Scientist: One arginine of the target, a Streptomyces ferric uptake regulator family protein, is surrounded by side chains from two helices of our 94-residue minibinder.

The target sequence is MITPPRWGCAEWRRENLLAAISEQGGEWTVGRVKQIYRRWLRRHIYRHTIRLDLARLHRDGHLDRHGDGTPRRFYTLRQEGATS

The starting binder is MSEELRREIVEFFESAYNEFMSLASQPMSRERANALEDLIDEIHSVLLQIFEEYSRTEDEDDRRFLRYYYRQFDELEAYEDRLITRFEEEEEDD

Predicted starting complex, target first:
Amino acid sequence: MITPPRWGCAEWRRENLLAAISEQGGEWTVGRVKQIYRRWLRRHIYRHTIRLDLARLHRDGHLDRHGDGTPRRFYTLRQEGATS
Amino acid sequence: MSEELRREIVEFFESAYNEFMSLASQPMSRERANALEDLIDEIHSVLLQIFEEYSRTEDEDDRRFLRYYYRQFDELEAYEDRLITRFEEEEEDD
């Protein structure tokens, strides 16, 4: 069980999210992340927080973003060597 | 897409938008933030169902009709982001 200080830090939250995305693969929507965060954190997590976490992982080069212009926005794990 | 389905979509979004703006006009509280979040999730879920049925349509009238509501949702989501950000900042300042 992850300790509260560890889950209270946005860096640790994003690290665990990235690990889950890397392990499970597939398409990651806000809804999918909300389900896993609710299990891990045992509290209500707003869409805003999830969107910022995914955006940060994308900005840092870990994820590719898809579905702009549609309601089905999702991220996938960026494959090694896709970015400089 | 049938004319009846178009009417149902229009009516759903009119009702949802009015409810959102009603909630958004209330004083900030955790209950209000949770209600806004639940409403946004509901609207998103409806849009996802519609998108899954019509994402590959070649009917330009359908694509234009739906694109309008996809954009309306994006704007509503952005507005909710600003409300939630302000709410969370106030809780951090306690």

How do they meet?

Colleague: That arginine is R47, contacted by binder E37, I40, D41 and H44 from helix 2 and E77 from helix 3. Binder acids also pair with target K34, R51 and R73, while nonpolar side chains cover target Y46, H48 and a loop around P71. All the structures and binding effects discussed here come from computer predictions, with no laboratory measurement behind them.

Scientist: What happens with E to A at position 37 and E to D at position 52 of the binder?

Colleague: The modelled interface deteriorates. E37 forms a salt bridge with target K34, lies against Y46 and R47, and hydrogen bonds to the R47 backbone. Alanine only grazes Y46. Position 52 has no stable contact either way, so losing E37 is the likelier cause.

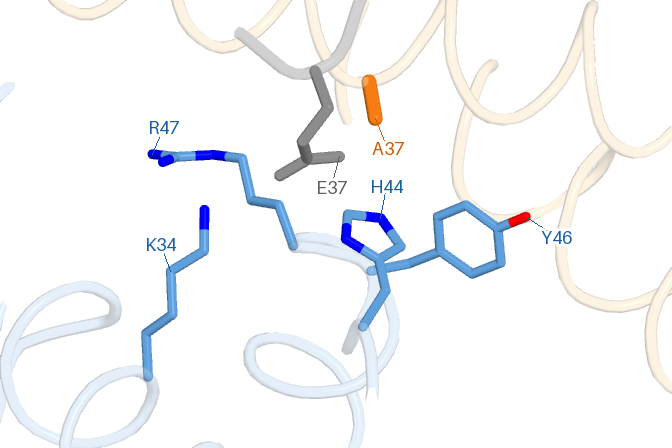
E to A at position 37 beside target K34, H44, Y46 and R47, with the old side chain gray, the new one orange and target residues blue. In every panel, a dashed line is a polar contact in that particular model; the text goes by what most predictions agree on, which may be fewer bonds.

Scientist: And D to G at position 41 with L to G at position 48?

Colleague: The modelled interface deteriorates sharply, leaving no reliable placement for the binder. D41 pairs with target K34 and R47, and L48 covers target P71 and R72. Glycine supplies neither charge nor bulk, and may also loosen helix 2.

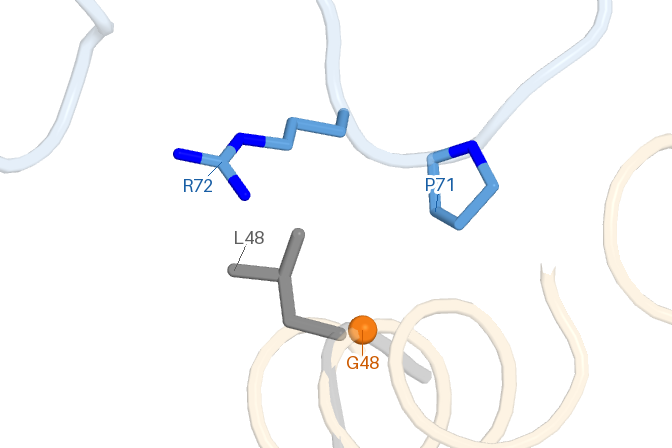
L to G at position 48, overlaid on the earlier pose beside target P71 and R72.

Scientist: What about L to M at position 47 and F to T at position 51?

Colleague: There is a large deterioration in the modelled interface, and the docking becomes uncertain. Both original residues touch target P71, with F51 also reaching T70 and R72. Small, polar threonine probably covers this loop poorly, though methionine may contribute.

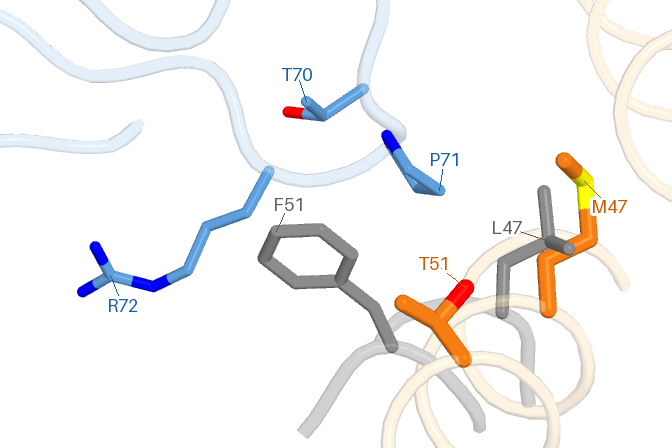
F to T at position 51 and L to M at position 47, near target T70, P71 and R72.

Scientist: Suppose we combine N to L at position 34 with L to Q at position 48?

Colleague: The modelled interface deteriorates. Position 34 trades a hydrogen bond to target Y46 for contact with target H44. Glutamine keeps target P71 but loses R72, and binder E37 loses its salt bridge to K34. Either substitution could be responsible.

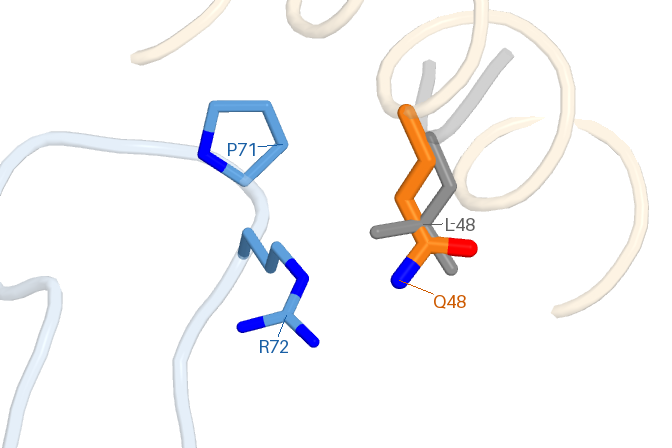
L to Q at position 48, with target P71 and R72.

Scientist: How do E to R at position 37 and L to A at position 47 fare?

Colleague: The modelled interface deteriorates greatly, with no dependable binding arrangement. Arginine puts positive charge where an acid pairs with target K34, suggesting repulsion, while alanine removes most of a side chain resting on target P71.

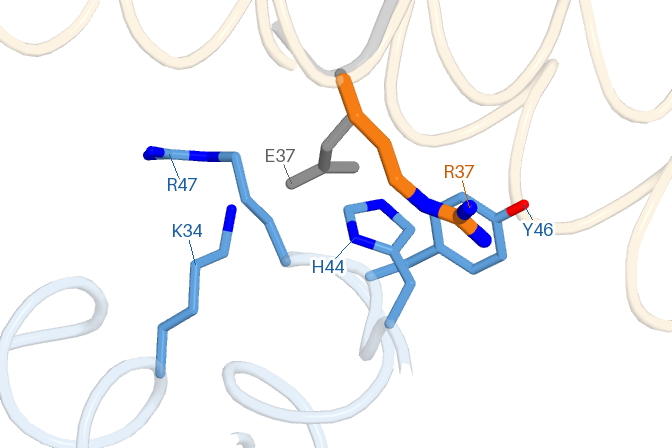
E to R at position 37, overlaid on the earlier pose near target K34, H44, Y46 and R47.

Scientist: What follows from F to W at position 51 and E to L at position 88?

Colleague: The modelled interface improves, making this the best design so far. Tryptophan meets the same target residues, T70, P71 and R72, with a broader ring. On helix 3, leucine settles against target Y46, which glutamate only brushes, and binder F87 joins it. Extra nonpolar coverage at either site may explain the gain. Both substitutions carry forward.

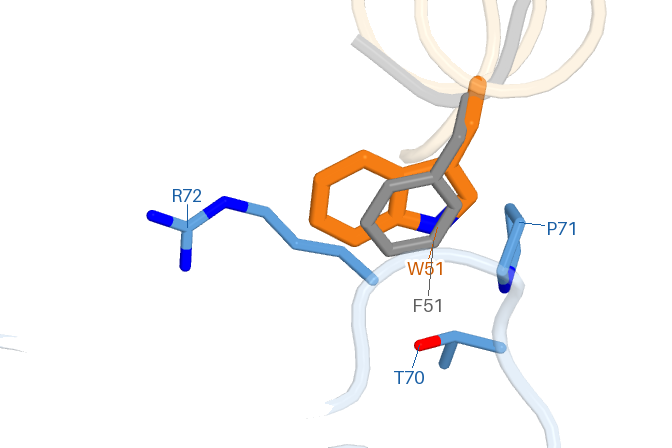
F to W at position 51, beside target T70, P71 and R72.

Scientist: From there, what about R to F at position 30 and D to A at position 74?

Colleague: This variant's modelled interface deteriorates. R30 only skims target Y46, whereas phenylalanine meets target L52, A55, R56 and R59 as the binder shifts. Alanine loses the salt bridge to target R73, and binder L48 and F87 leave P71 and Y46, respectively. The new patch apparently fails to compensate.

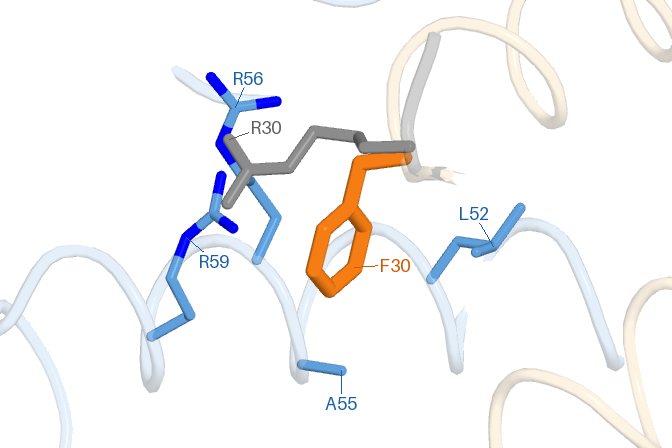
R to F at position 30 near target L52, A55, R56 and R59, with the old binder overlaid on the new pose.

Scientist: And E to K at position 77 with D to E at position 81?

Colleague: The modelled interface deteriorates severely, and no trustworthy pose emerges. E77 pairs with target R47 and R73, so lysine probably meets repulsion. D81 engages target H48 and R51; glutamate keeps its charge, but the effect of extra length cannot be separated out.

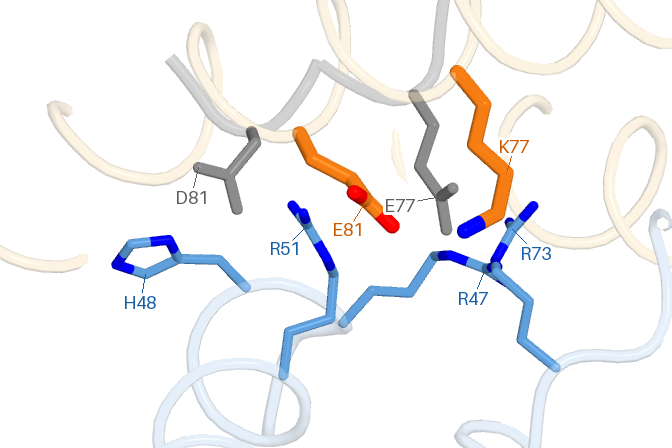
E to K at position 77 and D to E at position 81, overlaid on the earlier pose with target R47, H48, R51 and R73.

Scientist: What do A to S at position 33 and L to A at position 88 do?

Colleague: The modelled interface is essentially unchanged. Serine still touches target Y46, while position 88 switches from Y46 to H48. Binder E91 reaches target Y46 and binder E92 pairs with target R13, perhaps offsetting the contacts that binder I84 and T85 lose with H48. Neither substitution is kept.

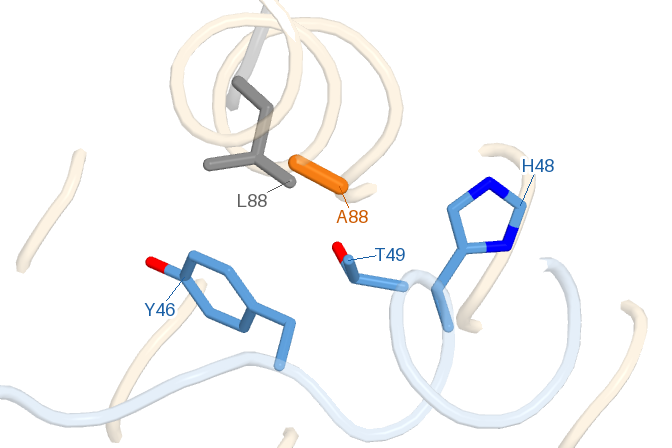
L to A at position 88, near target Y46, H48 and T49.

Scientist: How about L to I at position 47, Y to F at position 70 and I to M at position 84?

Colleague: Together they make the modelled interface deteriorate. Positions 47 and 70 still touch target P71, and position 84 still meets target Y46 and H48, so the contacts do not explain the result.

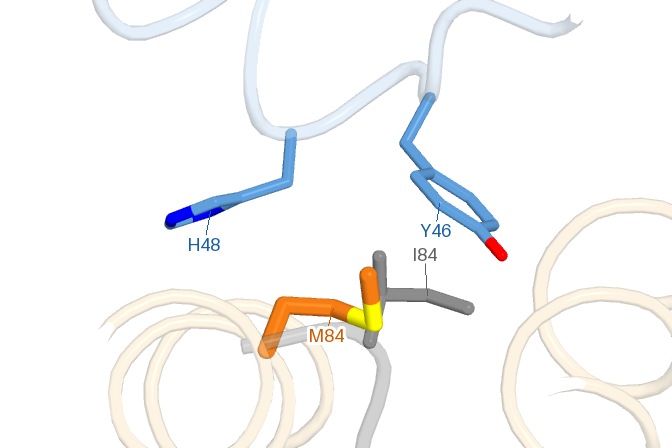
I to M at position 84, with target Y46 and H48.

Scientist: What happens with E to K at position 37 and E to D at position 77?

Colleague: The modelled interface deteriorates steeply, leaving the binder's position unresolved. Lysine replaces an acidic partner of target K34 with a like charge. Aspartate remains acidic but may be too short to span target R47 and R73.

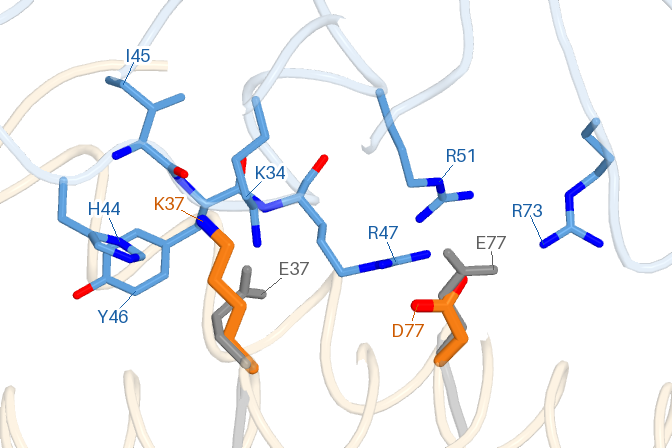
E to K at position 37 and E to D at position 77, overlaid on the earlier pose near target K34, Y46, R47, R51 and R73.

Scientist: And E to D at position 37 with Q to M at position 72?

Colleague: Here the modelled interface improves, and both substitutions enter the best design so far. Aspartate preserves the contacts with target K34, Y46 and R47 and adds packing and a hydrogen bond with target H44. Binder E52 gains a salt bridge to target R72 as W51 leaves that arginine. Position 72 has no stable contact, so the shorter acid's fit is the likelier explanation.

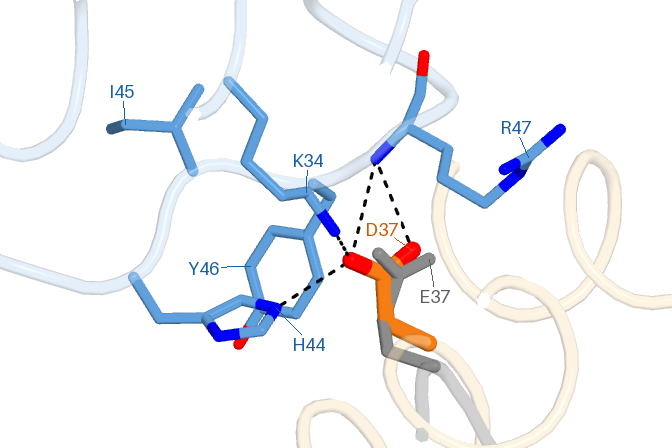
E to D at position 37, among target K34, H44, I45, Y46 and R47.

Scientist: What about E to R at position 77 and D to P at position 81?

Colleague: The modelled interface deteriorates greatly. The original acids together engage target R47, H48, R51 and R73; neither replacement holds a contact, and the binder shifts. Charge repulsion and proline's disruption of helix 3 are both plausible causes.

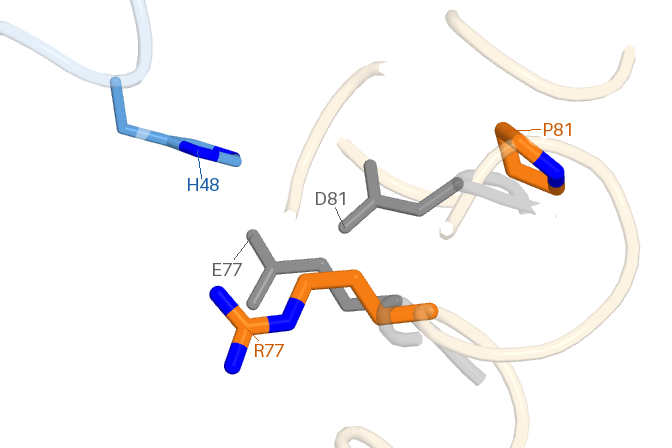
E to R at position 77 and D to P at position 81 near target H48, with the old binder overlaid on the new pose.

Scientist: Suppose we take L to I at position 39, L to V at position 48 and T to A at position 85?

Colleague: The modelled interface improves, and all three join the best design so far. Valine retains target P71 but gives up R72, alanine rests against target H48 where threonine makes a hydrogen bond, and position 39 has no regular partner. Binder F73 gains target R73, while binder F87 leaves Y46. Smaller side chains may let the helices settle better, but no single substitution can be credited.

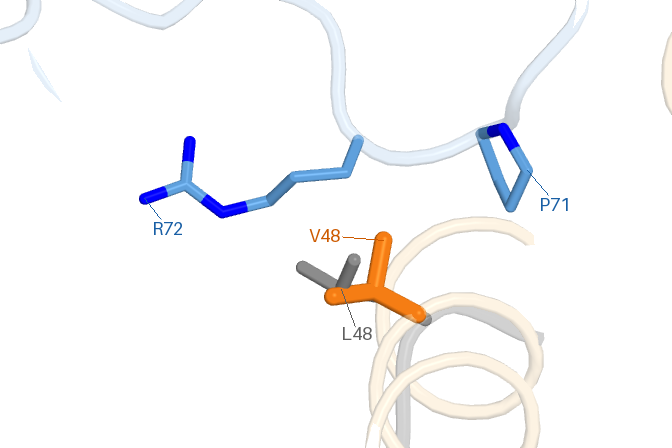
L to V at position 48, beside target P71 and R72.

Scientist: How do D to N at position 38 and I to D at position 40 fare?

Colleague: The modelled interface deteriorates sharply. Asparagine loses faint contacts with target R38 and H44. Position 40 still touches target R47 and adds salt bridges to R47 and R51, but binder H44 loses its hydrogen bond to R47, and binder E52 its pairing with R72. The added charge may disturb the arrangement around R47.

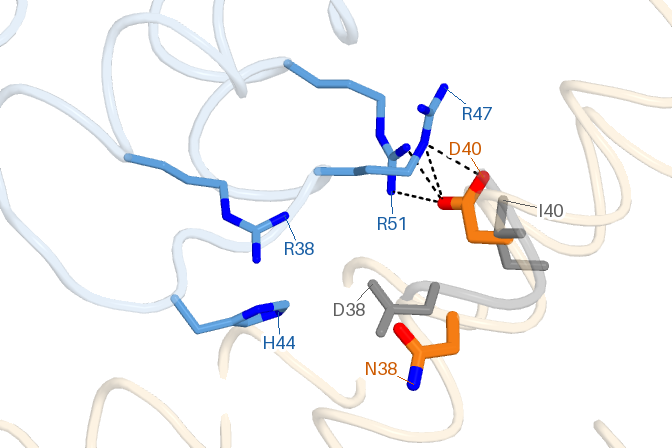
I to D at position 40 and D to N at position 38, with target R38, H44, R47 and R51.

Scientist: And D to Q at position 37 with F to W at position 87?

Colleague: A large deterioration of the modelled interface follows. Glutamine keeps the hydrogen bonds to target H44 and the R47 backbone but loses the K34 salt bridge. Tryptophan makes fuller contact with target Y46 than phenylalanine does. The missing charge is the likelier cause, consistent with the other variants at position 37.

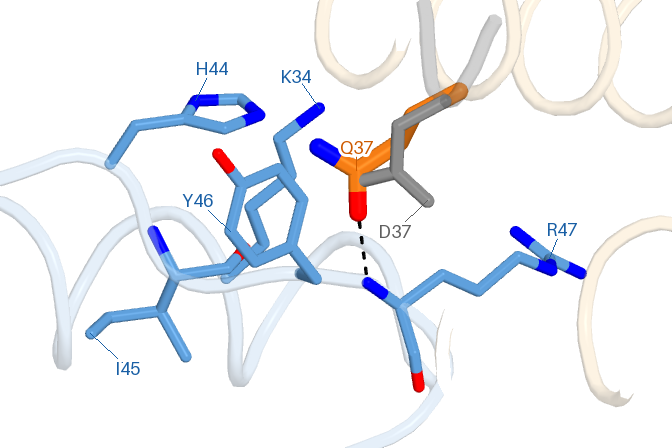
D to Q at position 37, near target K34, H44, I45, Y46 and R47.

Scientist: What comes of I to W at position 40 and E to Y at position 77?

Colleague: The modelled interface deteriorates severely. Tryptophan still contacts target R47, and tyrosine lies against R47 and R51, but E77's salt bridges to target R47, R51 and R73 disappear. Aromatic packing seems a poor replacement for that charge, and tryptophan may also crowd R47.

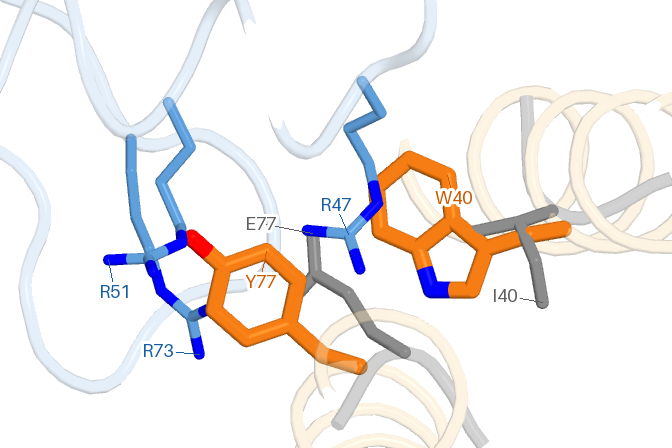
E to Y at position 77 and I to W at position 40, beside target R47, R51 and R73.

Scientist: What about D to I at position 38 and E to L at position 80?

Colleague: The modelled interface deteriorates greatly. D38 only brushes target R38 and H44, E80 grazes target R47, and neither replacement holds a contact. Binder L47 also loses target P71, and E52 loses R72. Such faint original contacts hardly explain the size of the effect, although these acids may attract the positive surface from a distance.

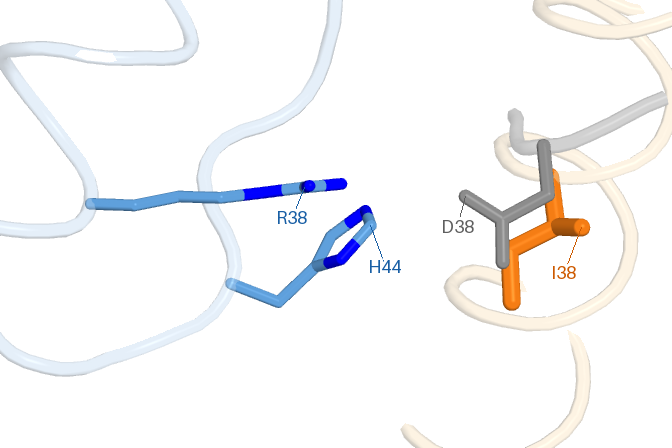
D to I at position 38, with target R38 and H44.

Scientist: Which design is best overall?

Colleague: The binder carrying D37, I39, V48, W51, M72, A85 and L88. Its interface is confidently predicted and improves greatly on the starting model.

Its sequence is MSEELRREIVEFFESAYNEFMSLASQPMSRERANALDDIIDEIHSVLVQIWEEYSRTEDEDDRRFLRYYYRMFDELEAYEDRLIARFLEEEEDD

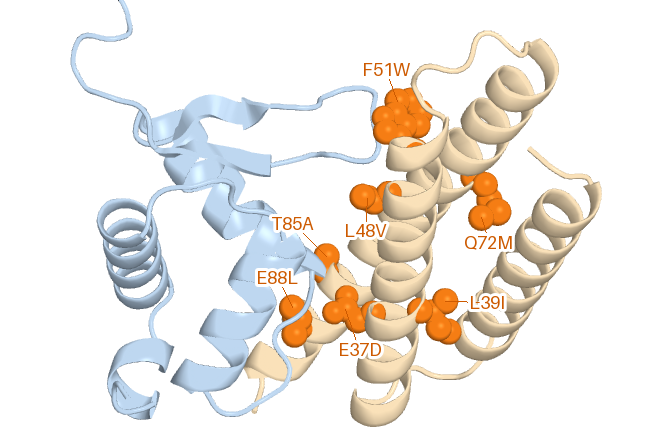
The final complex, with the target pale blue, the binder pale orange and side chains that differ from the start as orange spheres.

Scientist: So what does this target want from a binder?

Colleague: The predictions favor an acidic center with nonpolar flanks. Binder D37 and D41 pair with target K34, while D41, E77 and D81 together engage target R47, R51 and R73. They favor a short acid at position 37 and glutamate at 77, with binder I40 and H44 supporting target R47. On one flank, binder L47, V48, W51 and Y70 cover the target's P71 loop. On the other, binder I84, A85 and L88 cover target Y46 and H48, and binder N34 hydrogen bonds to Y46.

Because substitutions come in groups, individual preferences remain inferences. Still, the predictions argue against neutralizing or reversing the central acids, stripping peripheral ones, adding charge at position 40, putting a small polar residue at 51, or placing glycine or proline in the contacting helices.